# Reading the interface between a minibinder and a peptidase

The target is a peptidase, or possibly one domain of it: MTYAVAFRLERGLVFAADTRTNAGVDNIAQYKKLQLWRQPGERVFVLLSAGNLAATQAVVSLINEHLSQETDDEVTTLFTAPNMYRAARVVGDAVREARSIDGAALEASKLGFNTNFIFGGQIKGERPRLFQIYPEGNFIEATDDTPFFQIGEHKYGKPILDRVARSDMRLGEAAKLMLLSFDSTLRSNLSVGMPIDLVIYERDTFDVTREKRISADDEYFRNLSNAWSDALRQAFSKIEEFDV

The starting binder is a 93-residue helical minibinder: SEEEERLRQLRLEVFGPMMNLFQAMLLRVLSMSDGDEDAELRQARLNEAIDAFAGYVKQMNRAKTAEEFNAADDGLFSFASGFIRRVREEAHQ

Predicted starting complex, target first:
């Protein structure tokens, strides 16, 4: 199963994704669902992926291929895009290109071209921005009213995050909230594939200084999970049964 | 009776949203920073959220009319929204 989430905050961006692949790919130990591109001092981008592994790898490969062919000044790449909207268009175009190459074969094999991405970063001269990119290559942008995106197996946590996540949170608070969203007791019926890849990007630094892989036995993550479980137990001792 | 059945329907409709509000309050508190001084503040805010929620559940269970039930539901929403904002602002002061 895949779960990935990202926050766009006034202070920066926070990204997290699990590393587990679906059944049928057991000969691949883990797949990194978080991709990072940087030109220190100028621009940083993070891409989270979910869906068919072959399709998501094709999209990443196309983005990277265009970077290595960037001798043509008329071709827009992640490193030549003038703003984050155009950088998001580069990703969307790569999705459409991968779909035109492989889409029919994947549909014929019943795998489908089912991909979703969260793309974010900052280009010098503008604020950090965050987008969700759909399988069709179109995208929407996060706002102060909706400062986060989730992709993959996320249907149970969204209403809670909608109430708690705010664009003015500190980066550490947002990272903590994000790690709690991976806790199985909060998600109720899903297993999260450990380890979790976490990236914290501070606004206007134009490099990633905090990237961490969090294992299942990580003491901080376990303490968060225990705190959540303890809060629920305290509540059960005080709250009347609701007659439904 | 007809009023008892109406109240049962309201409880069924409210249960999910009510639990989401409660979980949001707990998440907000547990997202506070981890310093020793903050640990006591976190526990105090946790107790505050639990006690308030328990009070609204009790009001809903004892409501005799749809109007009484909806007032308690509106009260919970107002409290939870204000609580989440207040805890967030305390972390930034």
């Amino acid at each position: 199963m895949t779960y990935a989430v990202a926050f766009r905050l006034e202070r920066g961006l926070v990204f997290a994704a699990d590393t587990r692949t679906n059944a049928g790919v057991d000969n691949i130990a883990q797949y990194k669902k978080l991709q990072l591109w940087r030109q220190p001092g100028e621009r940083v981008f993070v891409l989270l992926s979910a869906g068919n592994l072959a399709a998501t790898q094709a999209v990443v490969s196309l983005i990277n291929e265009h970077l290595s062919q960037e001798t043509d000044d008329e071709v827009t790449t992640l490193f030549t895009a003038p703003n984050m909207y155009r950088a998001a268009r580069v990703v969307g175009d790569a999705v459409r290109e991968a779909r035109s190459i492989d889409g029919a074969a994947l549909e014929a094999s019943k795998l489908g071209f089912n991909t979703n991405f969260i793309f974010g970063g900052q280009i010098k001269g503008e604020r950090p921005r965050l987008f969700q990119i759909y399988p069709e290559g179109n995208f929407i942008e996060a706002t102060d009213d909706t400062p986060f995106f989730q992709i993959g197996e996320h249907k149970y946590g969204k209403p809670i995050l909608d109430r708690v996540a705010r664009s003015d949170m500190r980066l550490g608070e947002a990272a903590k909230l994000m790690l709690l969203s991976f806790d199985s007791t909060l998600r109720s019926n899903l297993s999260v594939g450990m380890p979790i890849d976490l990236v914290i990007y501070e606004r206007d630094t134009f490099d990633v200084t905090r990237e961490k892989r969090i294992s299942a036995d990580d003491e901080y993550f376990r303490n968060l999970s225990n705190a959540w479980s303890d809060a629920l137990r305290q509540a059960f001792s005080k709250i009347e049964e609701f007659d439904v | 009776s007809e009023e008892e059945e109406r109240l049962r329907q309201l409880r069924l409709e409210v249960f999910g949203p009510m639990m989401n509000l409660f979980q949001a309050m707990l998440l907000r508190v547990l997202s506070m920073s981890d310093g020793d001084e903050d640990a006591e503040l976190r526990q105090a805010r946790l107790n505050e959220a639990i006690d308030a929620f328990a009070g609204y559940v009790k009001q809903m269970n004892r409501a005799k009319t749809a109007e009484e039930f909806n007032a308690a539901d509106d009260g919970l929403f107002s409290f939870a929204s204000g609580f989440i904002r207040r805890v967030r602002e305390e972390a930034h002061q």

The target site includes helical patches around I160 and R163, from E173 to L180, and from A227 to K238. Loops contribute R166 to R170 and the chain's tail, I239 to V244. Throughout, residues numbered above 93 belong to the target, and the rest to the binder.

Every structure described here, like every gain, loss or lack of change, is computed rather than measured. Each trial makes one or more swaps in the parent sequence, meaning the best design so far, and is judged against it.

## Trial 1

Problem: What does R11N do in the binder's first helix?

Solution: It is expected to reduce affinity sharply. R11 lies against target F242 and D243, forming a salt bridge with D243 and a hydrogen bond to its backbone. Short, neutral asparagine probably cannot hold this acidic tail in the same way, though the variant yields no reliable pose. The parent sequence stays.

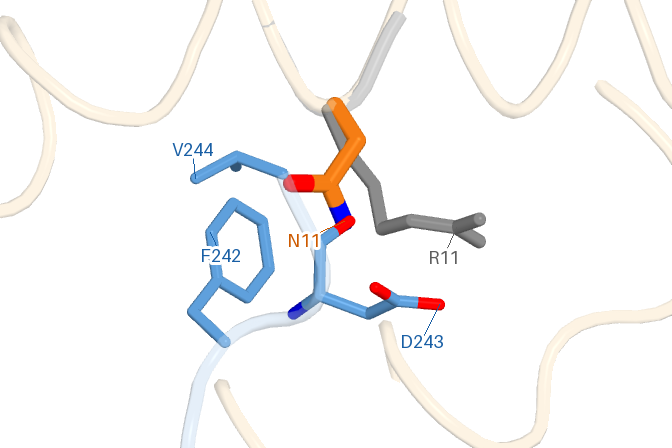
R11N laid onto the earlier design's pose, with the old side chain gray, the new one orange, and target F242, D243 and V244 blue. Only one of the repeated predictions is pictured each time, with dashes for its possible hydrogen bonds; the text follows the consensus of the predictions, so the two can differ.

## Trial 2

Problem: How does L30V+K58N, spanning helices 1 and 2, fare?

Solution: The pair is expected to reduce affinity greatly and is dropped. L30 rests on target A227 and W228, with a backbone hydrogen bond to K176, while K58 touches E240. Valine has less reach than leucine and suits helices less well, and asparagine removes a positive charge near an acid. The variant cannot be placed confidently, and either swap could be responsible.

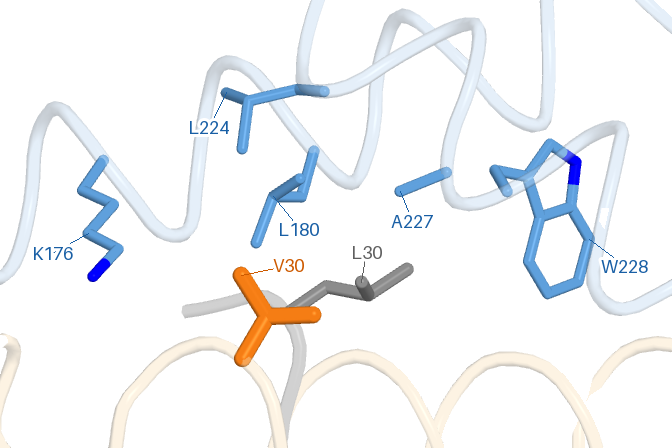
L30V with target K176, L180, A227 and W228.

## Trial 3

Problem: What follows from I50T in helix 2?

Solution: This swap is expected to reduce affinity steeply, so I50 stays. The isoleucine fits against target Q234, A235 and K238. Threonine keeps the branched shape but is smaller and polar, suggesting that this patch needs nonpolar bulk. How the variant would sit is uncertain.

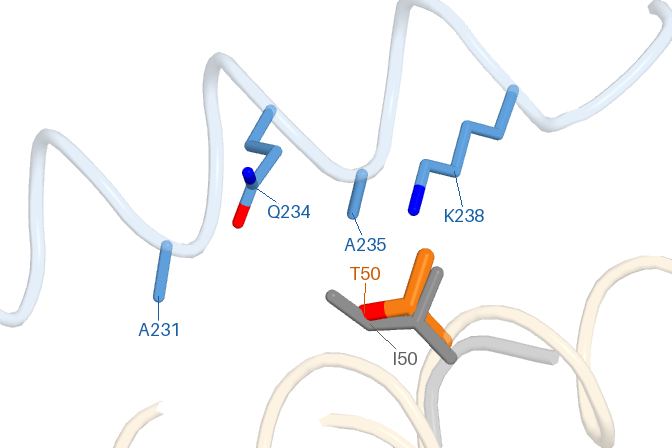
I50T beside target Q234, A235 and K238.

## Trial 4

Problem: What happens with R28A+F77L, in helices 1 and 3?

Solution: Together they are expected to reduce affinity, and neither is kept. R28 forms a salt bridge with target E173, whereas F77 only grazes R163. Alanine cannot pair with a charge, and losing the phenylalanine ring might disturb the binder's own packing. No dependable pose emerges, and the effects cannot be separated.

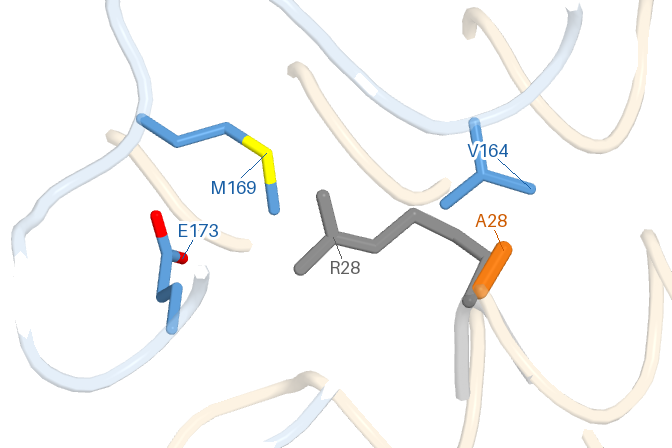
R28A near target V164, M169 and E173.

## Trial 5

Problem: Where does L12Y+R62H, in helices 1 and 2, leave the design?

Solution: Predicted affinity is about the same, and the parent sequence stands. L12 packs against target V244, which tyrosine merely brushes. Histidine replaces the R62 salt bridge to target E240 with a hydrogen bond. New contacts elsewhere, including a hydrogen bond from R8 to the V244 backbone, may compensate.

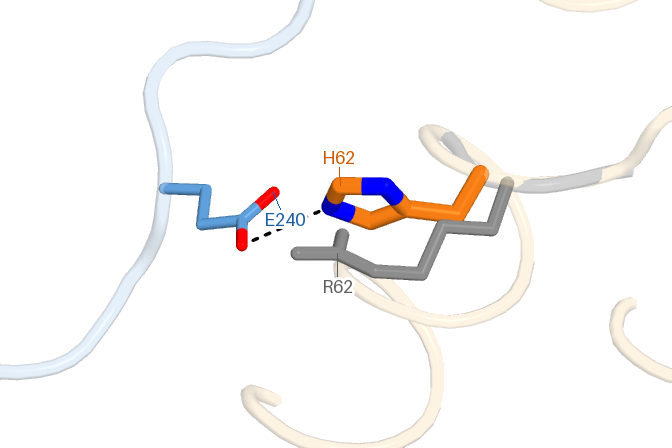
R62H with target E240.

## Trial 6

Problem: What is the effect of N20Y in helix 1?

Solution: Tyrosine here is expected to reduce affinity and is set aside. N20 makes only glancing contact with target P159 and I160. A large ring may not fit that space, but without a trustworthy pose the cause remains open.

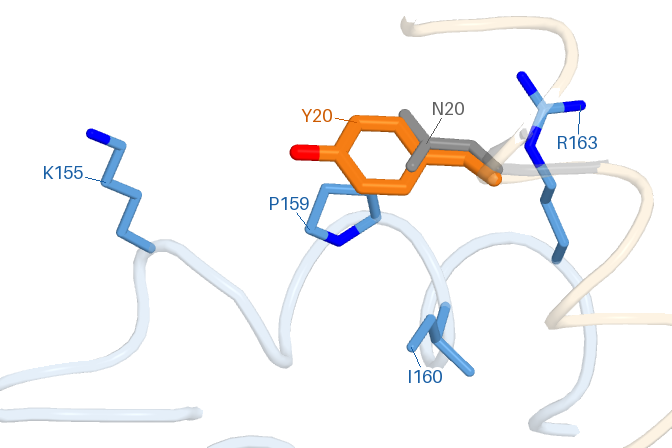
N20Y near target K155, P159, I160 and R163.

## Trial 7

Problem: How does the binder respond to L27I+L46T, in helices 1 and 2?

Solution: These swaps are expected to reduce affinity severely, so both leucines remain. L27 nestles among target I160, L177, L180, L186 and W228, and L46 covers A231. Both replacements branch close to the backbone, which could spoil the fit, and threonine also adds polarity. The complex is too uncertain to show which matters more.

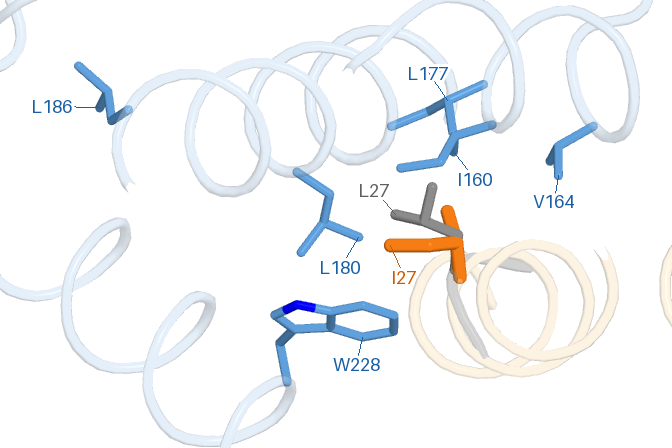
L27I among target I160, L177, L180, L186 and W228.

## Trial 8

Problem: What comes of R88Y in helix 3?

Solution: It is expected to enhance affinity. R88 forms a salt bridge with target D168 but sits close to the positive R166. Tyrosine lies along R166, D168 and M169, hydrogen bonding to the D168 side chain and the backbones of D168 and M169. Relief from repulsion and a closer fit to the loop plausibly outweigh the lost salt bridge. R88Y enters the parent sequence.

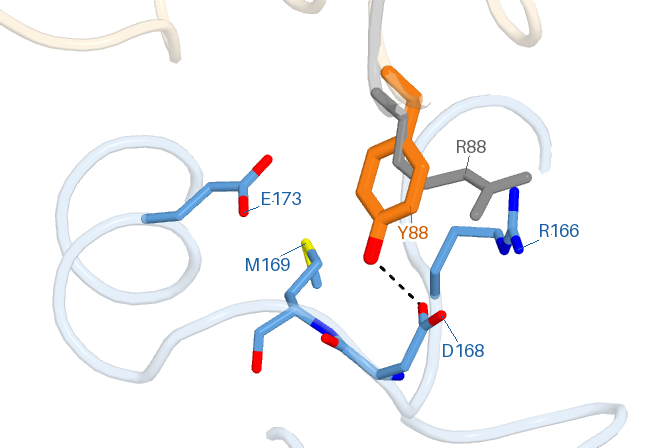
R88Y with target R166, D168 and M169.

## Trial 9

Problem: What does L46E change in helix 2?

Solution: Glutamate is expected to reduce affinity, and L46 is retained. Either side chain reaches target A231, but alanine's methyl group offers a charge no partner, a likely cost. Binder L27 also loses contact with target W228, although L26 gains contact with A231.

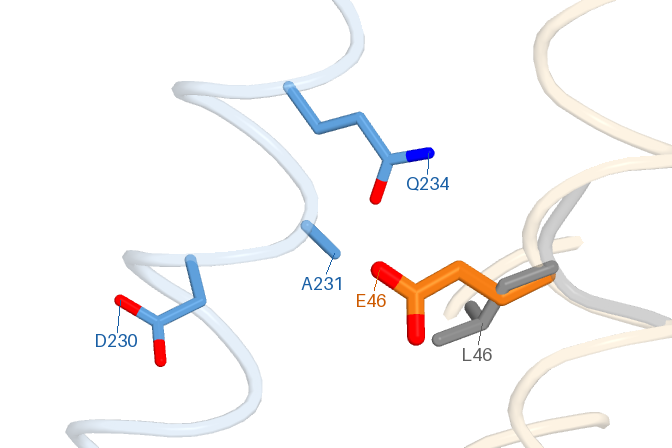
L46E beside target D230, A231 and Q234.

## Trial 10

Problem: How does R28Q in helix 1 compare with the parent sequence?

Solution: Affinity is expected to hold roughly steady, and the swap is not adopted. Glutamine gives up the salt bridge to target E173 and a hydrogen bond to the V164 backbone, resting against V164 instead. Binder Q23 gains a hydrogen bond to target Y156. The salt bridge thus appears replaceable when other contacts form.

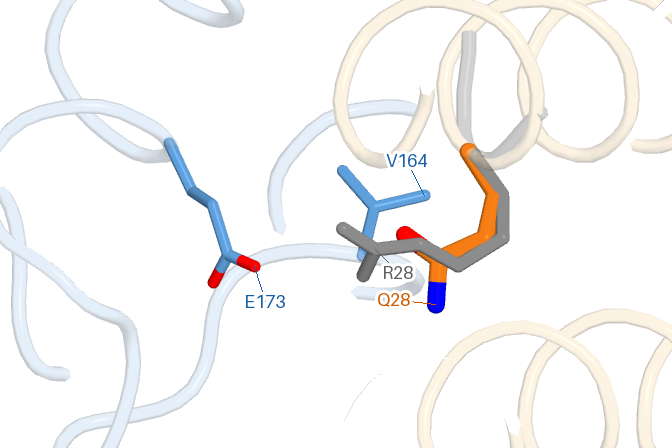
R28Q with target V164 and E173.

## Trial 11

Problem: What results from K58R in helix 2?

Solution: Little change in affinity is expected, so K58 stays. Lysine and arginine both lie against target E240, and their shared length and positive charge probably make them interchangeable here.

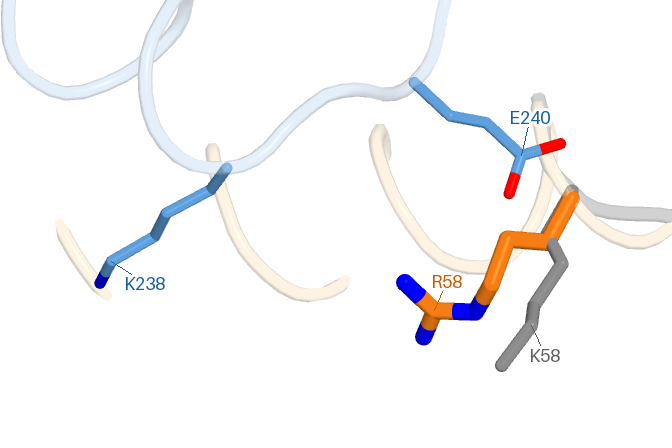
K58R near target K238 and E240.

## Trial 12

Problem: How does L30T+I50D, across helices 1 and 2, turn out?

Solution: The combination is expected to reduce affinity drastically and is discarded. It puts smaller, polar groups where L30 meets target A227 and W228 and where I50 meets Q234, A235 and K238. No convincing pose results. Lost hydrophobic packing would agree with trials 2 and 3, though neither of these swaps is tested alone.

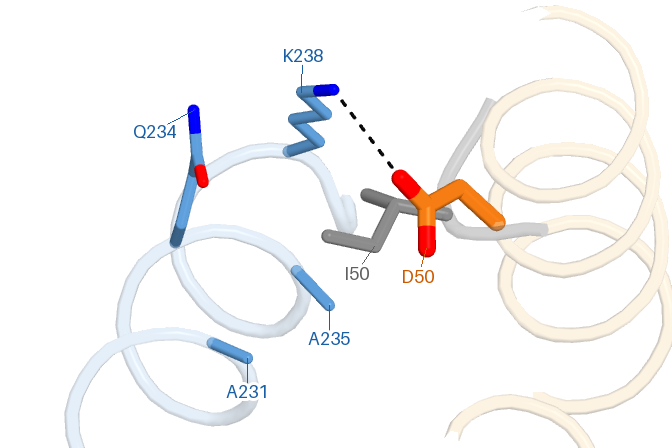
I50D with target A231, Q234, A235 and K238.

## Trial 13

Problem: What happens when helix 1 carries L21S?

Solution: Predicted affinity is essentially unchanged, and the parent sequence is kept. Leucine leans on target R163, while serine hydrogen bonds to it, and binder F77 also picks up contact with R163. Arginine has a nonpolar stem and a polar tip, which may let it accept either neighbour.

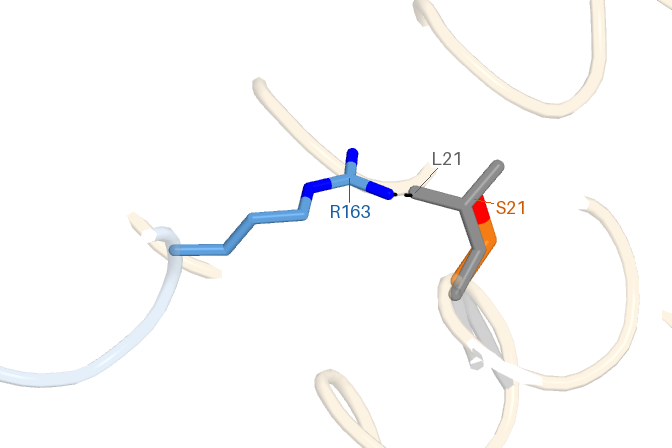
L21S beside target R163.

## Trial 14

Problem: What does A24L, one turn further along helix 1, do?

Solution: It is expected to reduce affinity by a wide margin, so A24 remains. Alanine touches target R163, and leucine reaches I160 as well. However, binder L21 loses R163 and Q23 loses I160. The larger side chain seems to wedge its neighbours away from the target.

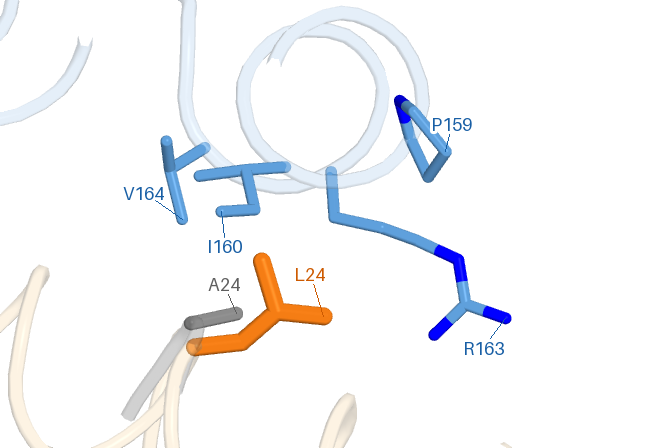
A24L with target P159, I160, R163 and V164.

## Trial 15

Problem: What is the outcome of N61Q in helix 2?

Solution: The swap is expected to reduce affinity and is left behind. N61 hydrogen bonds to target E240 and the E241 backbone. Glutamine bonds to the backbone of both and touches F242, but binder R11, F15 and F22 lose packing against D243, V244 and I239, respectively. The extra methylene may nudge the target's tail out of place.

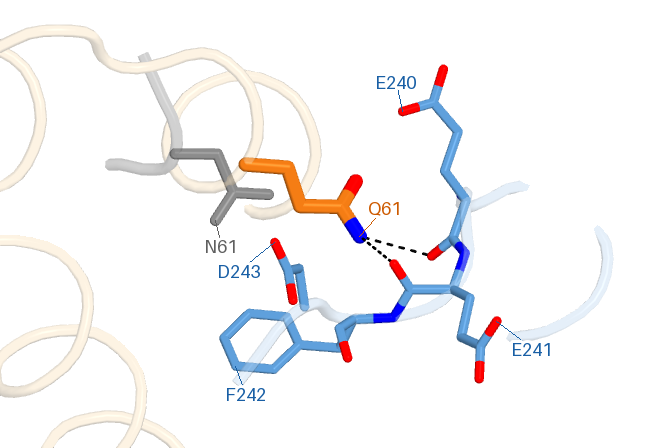
N61Q near target E240, E241, F242 and D243.

## Trial 16

Problem: How does S31V, near the end of helix 1, fare?

Solution: Valine is expected to enhance affinity. Serine only skims target E173, K176 and L180, whereas valine settles against E173 and L177, with a backbone hydrogen bond to K176. Nearby hydrogen bonds rearrange too, but filling a partly nonpolar gap is a reasonable explanation. S31V joins R88Y in the parent sequence.

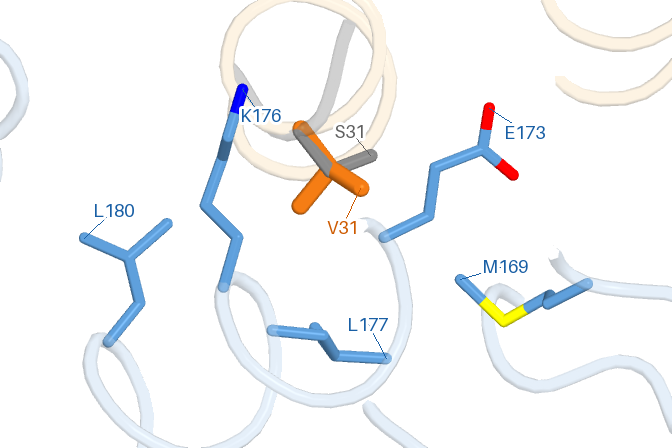
S31V with target E173, K176, L177 and L180.

## Trial 17

Problem: What follows from F22L+L27M, both in helix 1?

Solution: The pair is expected to enhance affinity and is carried forward. L22 keeps phenylalanine's contact with target A235 but gives up I239. In the current parent sequence L27 packs only against L180 and W228, while M27 also reaches I160 and L177. Flexible methionine may follow this pocket better, though the credit cannot be divided between the swaps.

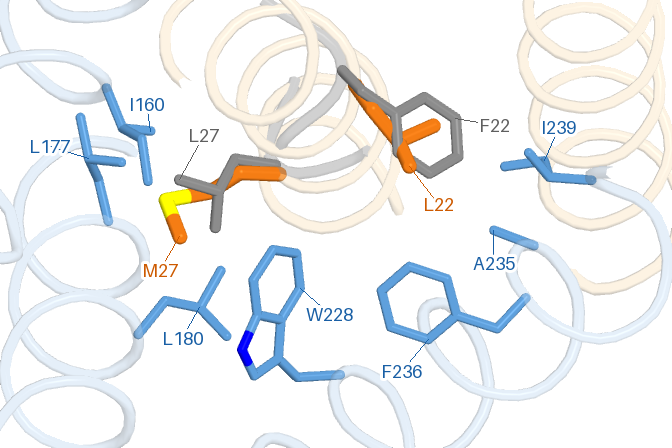
F22L+L27M among target I160, L177, L180, W228, A235 and I239.

## What this target wants from a binder

The best design of the series carries F22L+L27M+S31V+R88Y, which together are expected to enhance affinity greatly over the start.

Its sequence is: SEEEERLRQLRLEVFGPMMNLLQAMLMRVLVMSDGDEDAELRQARLNEAIDAFAGYVKQMNRAKTAEEFNAADDGLFSFASGFIRRVYEEAHQ

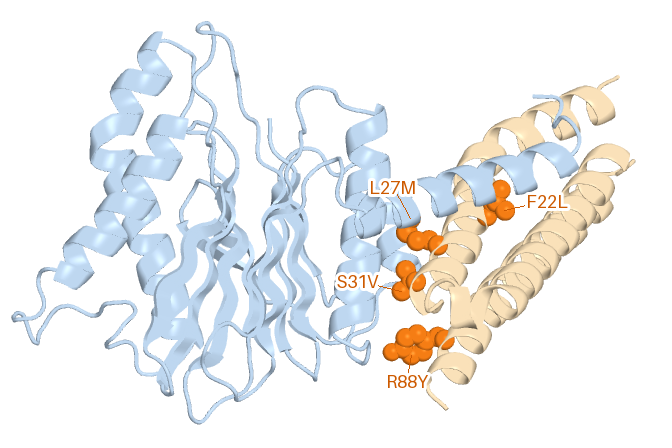
The whole final complex, with the target pale blue, the binder pale orange, and side chains that differ from the start as orange spheres.

Against the target's helices, the predictions favor well-fitted hydrophobic side chains. Binder M27, tested alongside L22, occupies the pocket of target I160, L177, L180 and W228, with V31 against E173 and L177. L30, L46 and I50 cover the helix running from A227 to K238.

Along the target's loops, they favor particular polar partners: binder R11 for D243, N61 for E240 and E241, and neutral, aromatic Y88 for R166 to M169. Binder F15, M18, M60 and F69 surround target F242, though no trial varies them. Positions 12, 21, 28, 58 and 62 each tolerate at least one alternative.

The predictions argue against polar replacements at binder positions 46 and 50, added bulk at 20 and especially 24, a short neutral residue at 11, and a longer amide at 61. They favor a side chain that fills its own space while letting its neighbours keep their contacts.